Nanobody variants against a helical site on human alsin

The target was human alsin (ALS2), or the portion of it given here. The site was a surface built from helices, with aromatic and aliphatic side chains set among serines and basic residues.

Target sequence: GYIASLHELATTERRFYSKLSDIKSQILRPLLSLENLGTTTTVQLLQEVASRFSKLCYLIGQHGASLSSFLHGVKEARSLVILKHSSLFLDSYTEYCTSITNFLVMGGFQLLAKPAIDFLNKNQELLQDLSEVNDENTQLMEILNTLFFLPIRRLHNYAKVLLKLATCFEVASPEYQKLQDSSSCYECLALHLGRK

Starting nanobody (VHH): EVQLVESGGGVVQPGRSLRLSCAASGFTFQEYVMHWVRQAPGKGLEWIGNIYFSGSTYYNPSLKSLVTISRDDSTNTLYLQMNSLRAEDTAIYYCARDSEDIWTGDHDHSFDSWGKGTLVTVSS

Structure prediction before any mutation:
């Protein structure tokens, strides 16, 4: 029902935030602290990825905290943050995905200097755990791609939860229509960003 | 650069209400958790509360019934409404921008930018 779907959103958002925070603190921040990371262009593109990733992580953290308050108060669906502030979410996800796409198009992780590649190999088990890749034989570059495109998967999950919430209202109701429209926006963006 | 300018302080009688403002510039205000903090004469800093981009607020339990924090993202302004003011509410009041790395659930709040403060004096 409605409350169960709100708990699903809150619980999964906290898990997503925790994962993003771990990626930032255990992978991105140490990686970018290395003296010899790669060419100037590669380093600049990766720095932009880290910057946009950090902003997304901060947004998701705030969202998770807001959902905890929302559930405690049992508020109306129309005041949900991902409905009320959808443009902020969609823009932040788009900016991040653009940054990682630009980085990958220019060669991505394959162009990092040996110290950076050694760091990533040393941490391959952590990267695999964070990315939730099941096949133990998956190559490092595929693990990294999966990991840094997790936000597209999250957009799809938002769309699914919004549809579940919509089913709690009559089809003719304003609440149903708003939830269904919002779900379509998140799904459409996920499909668009996934084709890159 | 980041600028935070508090206003609305002054001398006010006990029992009265006062609304403080904080004008923000030099950053994307709507993306940040914002805080109010105060310092009474001769005392340390006291965290009043914060407000998330969503409008969700958290307050120091000792002040929860006396204060309301709000924000207007269209004008980049943070507000603190204080009610039923007492002499012990005399302090310099500061707005602060949350550090992106440290924010919730910790009594040792980390702020990366502060205003210069606005003095509130509660006296008859």
């Amino acid at each position: 029902g409605y409350i169960a779907s709100l708990h699903e959103l809150a619980t999964t958002e906290r898990r997503f935030y925790s994962k993003l925070s771990d990626i930032k603190s255990q992978i991105l921040r140490p990686l970018l602290s290395l003296e010899n990371l790669g060419t100037t262009t590669t380093v600049q593109l990766l720095q932009e990825v880290a910057s946009r990733f950090s902003k997304l992580c901060y947004l998701i953290g705030q969202h998770g905290a807001s959902l905890s308050s929302f559930l405690h108060g049992v508020k109306e669906a129309r005041s949900l943050v991902i409905l009320k502030h959808s443009s902020l979410f969609l823009d932040s996800y788009t900016e991040y995905c653009t940054s990682i796409t630009n980085f990958l198009v220019m060669g991505g992780f394959q162009l990092l200097a040996k110290p950076a590649i050694d760091f990533l190999n040393k941490n391959q088990e952590l990267l695999q755990d964070l990315s939730e890749v099941n096949d133990e034989n998956t190559q490092l570059m595929e693990i990294l791609n999966t990991l840094f495109f997790l936000p597209i998967r999250r957009l799809h999950n938002y769309a699914k939860v919004l549809l579940k919430l919509a089913t709690c209202f009559e089809v003719a109701s304003p609440e149903y229509q708003k939830l269904q429209d919002s779900s379509s926006c998140y799904e459409c963006l996920a499909l668009h960003l996934g084709r890159k | 650069e980041v600028q935070l300018v508090e206003s609305g302080g002054g001398v006010v009688q006990p029992g009265r209400s006062l609304r403080l403002s904080c004008a923000a510039s030099g950053f994307t205000f709507q993306e940040y958790v914002m805080h109010w903090v105060r310092q009474a004469p001769g005392k340390g800093l006291e965290w009043i509360g914060n407000i998330y981009f969503s409008g969700s607020t958290y307050y120091n339990p000792s002040l929860k019934s006396l204060v309301t924090i709000s924000r207007d993202d269209s004008t980049n302004t943070l507000y603190l409404q204080m009610n039923s003011l007492r002499a012990e509410d005399t302090a310099i009041y500061y707005c602060a921008r949350d550090s992106e790395d440290i924010w919730t659930g910790d009594h040792d709040h980390s702020f990366d930018s502060w205003g210069k403060g606005t003095l509130v004096t509660v006296s008859s």

All structures and outcomes came from comparing computed models, and none was measured. Numbering runs sequentially along each chain and follows no antibody scheme. Each step was made on the working design, meaning the best variant up to that point.

The first step combined S54H in CDR2 with D98I in CDR3. The starting nanobody had no reliable pose, so neither old residue had identifiable partners. With this pair, the binder ranked below the start in predicted binding. Its placement remained uncertain, and neither replacement could be blamed individually. Both were dropped.

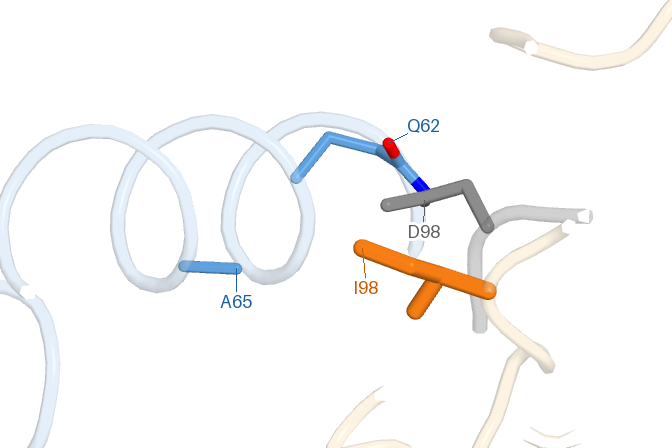
D98I near target Gln62 and Ala65, with the old binder laid onto the new pose, the old side chain gray, the new one orange and target residues blue. Each close-up shows one of several predicted models, with close polar atoms joined by dashes; the description keeps to bonds found in a majority of the models.

The next step paired Q30L in CDR1 with F53S in CDR2, again with no trustworthy contacts to start from. With these installed, the nanobody was predicted to be an inferior binder. There was still no dependable pose to explain why, and the start remained the working design.

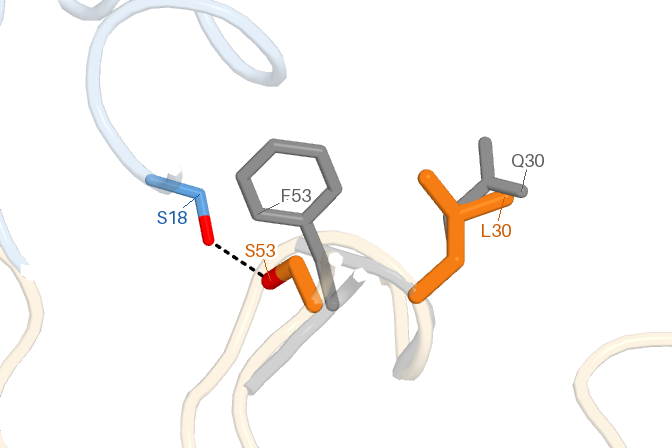
F53S and Q30L with target Ser18, the old binder laid onto the new pose.

E100F replaced a CDR3 glutamate whose partners were likewise unknown. With phenylalanine present, the modelled hold on the target tightened greatly. A credible pose appeared, in which binder Phe100 lay against target Lys55 and Tyr58 and made a backbone hydrogen bond to target Ser54. A ring probably suited the tyrosine face and the lysine's hydrocarbon stem better than a carboxylate, which is costly to remove from water. E100F was carried forward.

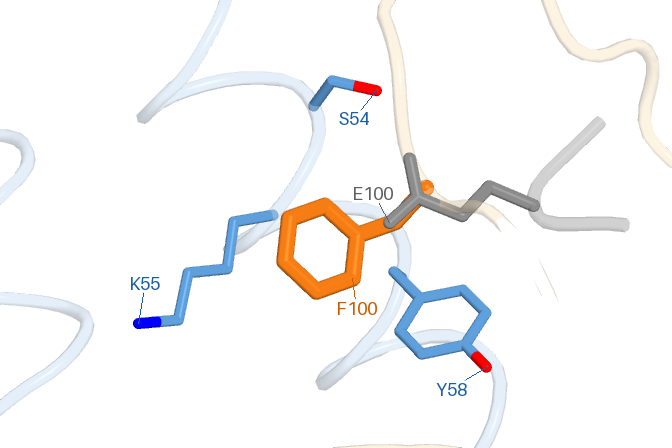
E100F with target Ser54, Lys55 and Tyr58.

V33K changed a CDR1 valine that touched target Tyr58 and Gln62 and formed a backbone hydrogen bond to that tyrosine. The variant ranked about level with the working design in predicted binding. Lysine kept the same contacts, perhaps because its stem could stand in for valine, and it was not adopted.

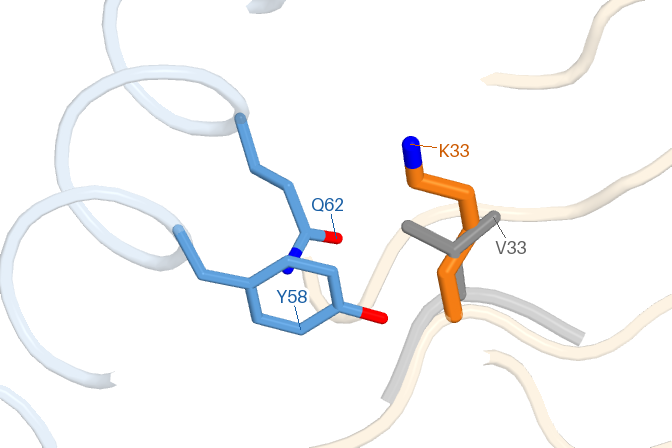
V33K with target Tyr58 and Gln62.

Y32V altered the neighbouring CDR1 residue, which only grazed target Tyr58. With valine installed, the nanobody was expected to be a far poorer binder. Binder Val32 brushed target Tyr58 and Gln62, and the small changes elsewhere did not explain so large a drop. The ring may have supported the binder's own loops. Tyrosine stayed.

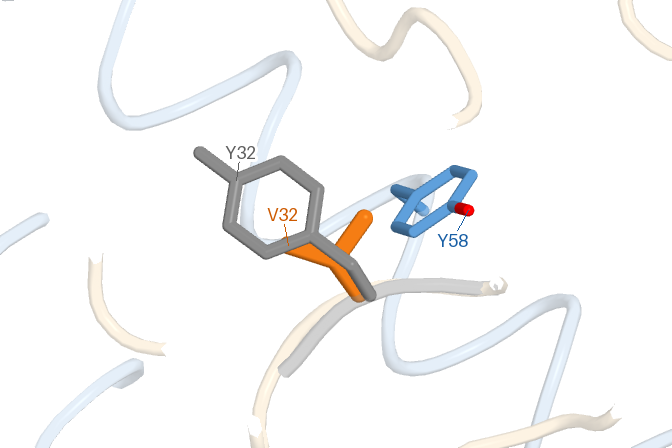
Y32V with target Tyr58.

F100I exchanged the ring resting on target Lys55 and Tyr58 for a branched aliphatic group. The computed grip stayed about the same. Binder Ile100 contacted both residues and target Ser54, although the backbone hydrogen bond to that serine disappeared. Nonpolar bulk apparently could do the job without aromaticity. The working design kept phenylalanine.

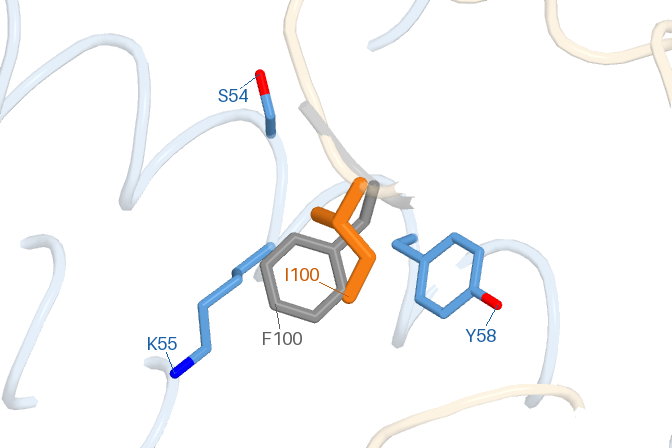
F100I with target Ser54, Lys55 and Tyr58.

V33A shortened the valine that lay against target Tyr58 and Gln62. With alanine, the binder ranked above the working design in predicted binding. Binder Ala33 gave up that packing but retained its backbone hydrogen bond. Meanwhile binder Ser54 reached target Val81, binder Ser56 met target Ser66, and CDR3 traded some polar contacts. Since both valine and lysine are larger, the small side chain may have let the nearby loops settle more comfortably. V33A was carried forward.

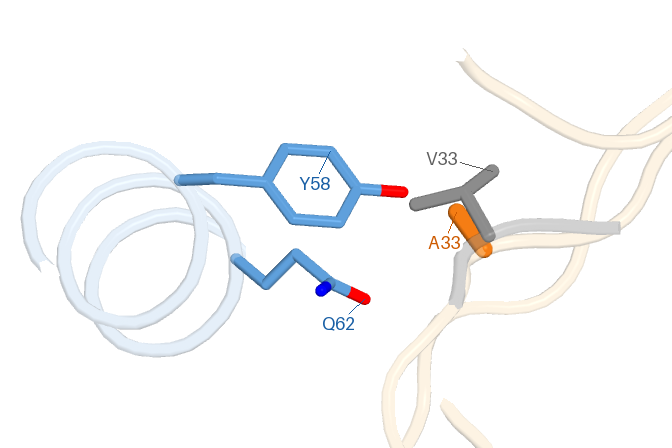
V33A with target Tyr58 and Gln62.

S54N enlarged the CDR2 serine that hydrogen bonded to target Ser66 and touched target Val81. The result was predicted to be a roughly equivalent binder. Asparagine preserved the hydrogen bond but lost the valine contact, and the pose shifted. Keeping a polar partner for target Ser66 may have been enough to break even. Serine was retained.

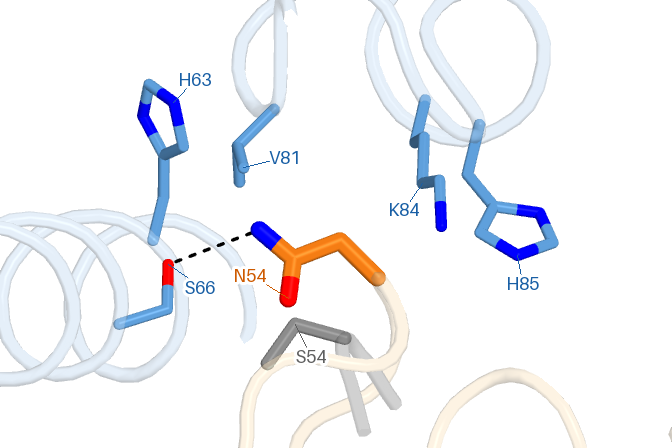
S54N with target His63, Ser66, Val81, Lys84 and His85.

S54V put a branched, nonpolar group in place of the same serine, beside target Ser66 and Val81. With valine present, the modelled hold loosened sharply. Binder Val54 touched both residues but had no side-chain hydrogen bond to offer. Taken with the asparagine result, this suggested that the polar link mattered more than packing here, though branching might also have hurt. The replacement was discarded.

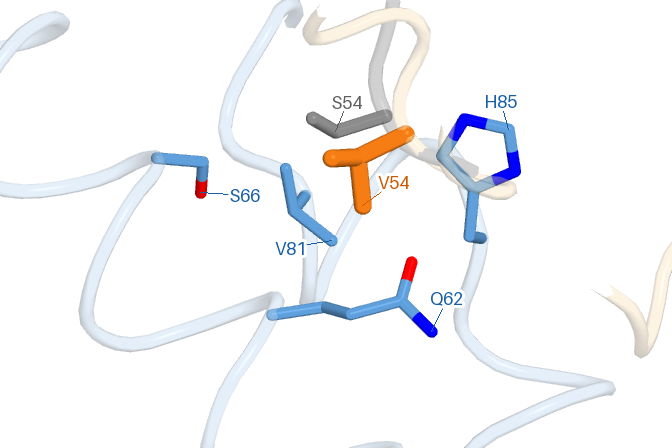
S54V with target Gln62, Ser66, Val81 and His85.

F100H returned to the phenylalanine lying on target Lys55 and Tyr58. With histidine, the binder ranked alongside the working design in the predictions. The smaller, more polar ring kept both contacts and added a backbone hydrogen bond to target Ser54, while binder Asp98 lost its hydrogen bond to target Tyr58. Gains and losses plausibly cancelled, and histidine was not taken up.

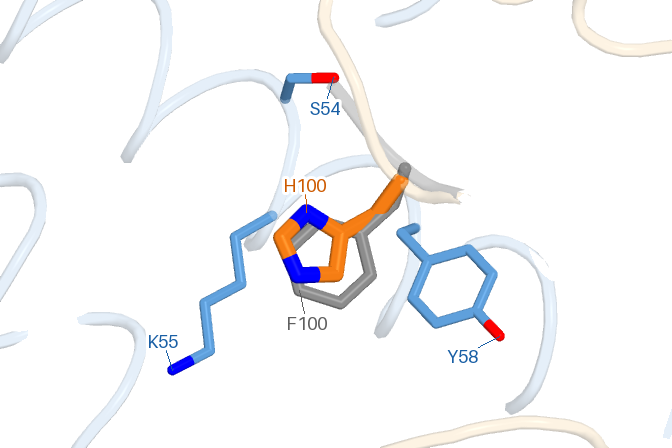
F100H with target Ser54, Lys55 and Tyr58.

F100Y added a hydroxyl to that same ring against target Lys55 and Tyr58. With tyrosine installed, the nanobody was predicted to be a superior binder. Its direct partners were unchanged, while target Arg29 exchanged a salt bridge with binder Asp106 for a backbone hydrogen bond with binder Thr104. These contacts did not clearly explain the gain, although a ring with a polar tip might suit a partly exposed spot. F100Y joined the working design.

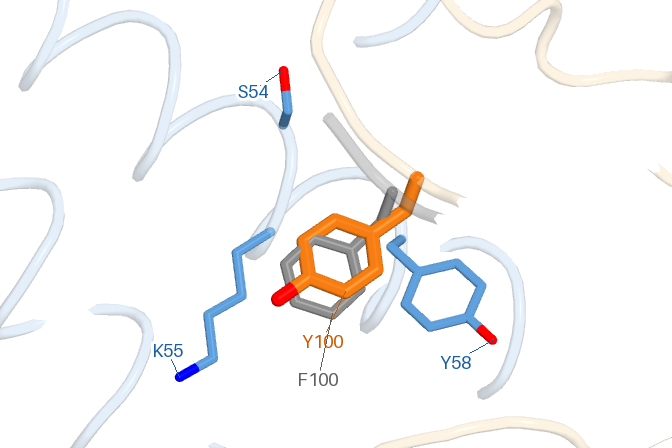
F100Y with target Ser54, Lys55 and Tyr58.

Y100E put the starting glutamate back in place of the tyrosine covering target Lys55 and Tyr58. The expected hold on the target weakened. The pose moved, and binder Glu100 touched only the target tyrosine, forming no salt bridge with the lysine. This patch seemed to reward packing more than an opposite charge, and tyrosine stayed.

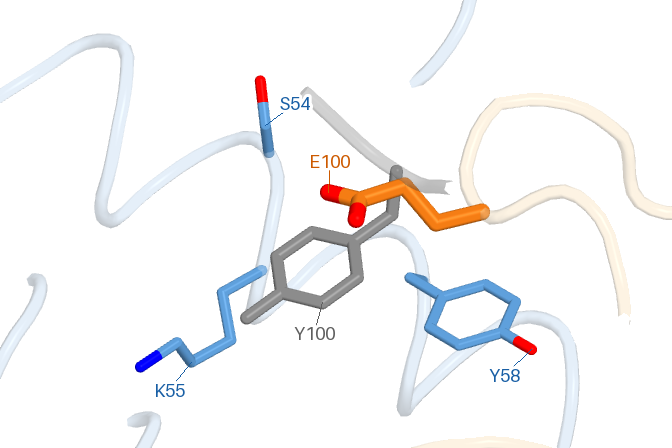
Y100E with target Ser54, Lys55 and Tyr58.

Y100M swapped the ring on target Lys55 and Tyr58 for a flexible thioether chain. The variant ranked below the working design in predicted binding and was set aside. Methionine reached both residues, so merely touching them did not match tyrosine. A rigid, flat side chain probably covered them at a smaller cost in lost motion.

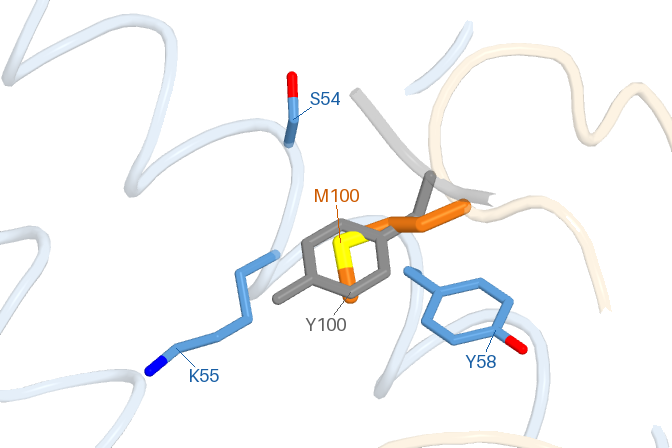
Y100M with target Ser54, Lys55 and Tyr58.

S56N changed a CDR2 serine that sat against target Ser66. With asparagine present, the computed grip became much weaker. Binder Asn56 found a hydrogen bond to target Ser69, but binder Ser54 lost its bond to target Ser66, and binder Phe53 lost contact with target Phe89. The larger residue likely disturbed the loop's fit, and it was rejected.

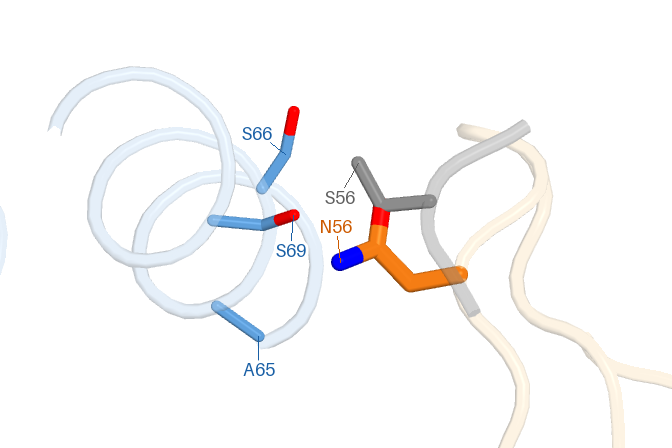
S56N with target Ala65, Ser66 and Ser69.

The best design overall differed from the start by V33A and E100Y. Its predicted binding was far better than the start's, and its interface was modelled with moderate confidence.

Final sequence: EVQLVESGGGVVQPGRSLRLSCAASGFTFQEYAMHWVRQAPGKGLEWIGNIYFSGSTYYNPSLKSLVTISRDDSTNTLYLQMNSLRAEDTAIYYCARDSYDIWTGDHDHSFDSWGKGTLVTVSS

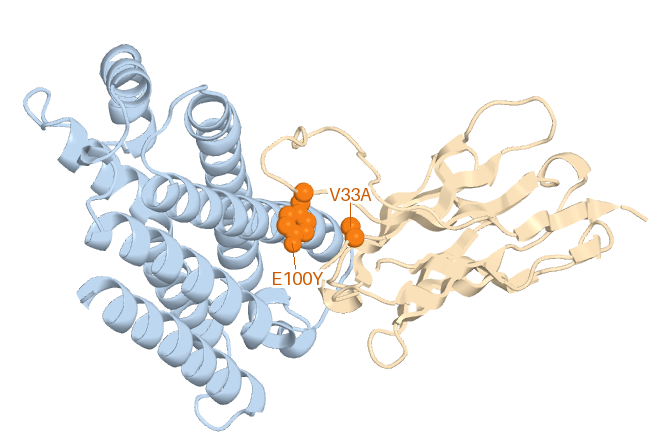
The whole final complex, with the target pale blue, the binder pale orange and side chains that differ from the start as orange spheres.

For this target, the predictions favored an interface shared among all three loops. Binder Phe53 sat among target Leu59, Val81, His85, Leu88 and Phe89, while binder Ile102 and Trp103 together covered target Leu28, Arg29 and Leu32. Binder Glu31 and Asp106 formed salt bridges with target Lys55 and Lys24, respectively. None of these binder residues was varied alone, so the case for hydrophobic and acidic side chains there rested on the modelled structure.

Among binder positions varied singly, the predictions favored an uncharged, bulky residue at 100, preferably tyrosine, against target Lys55 and Tyr58. They also favored alanine at 33, tyrosine at 32, a hydrogen-bonding serine or asparagine at 54, and serine at 56. They argued against glutamate or methionine in place of binder Tyr100, valine at 32 or 54, and asparagine at 56, where a new hydrogen bond came at the expense of the link to target Ser66.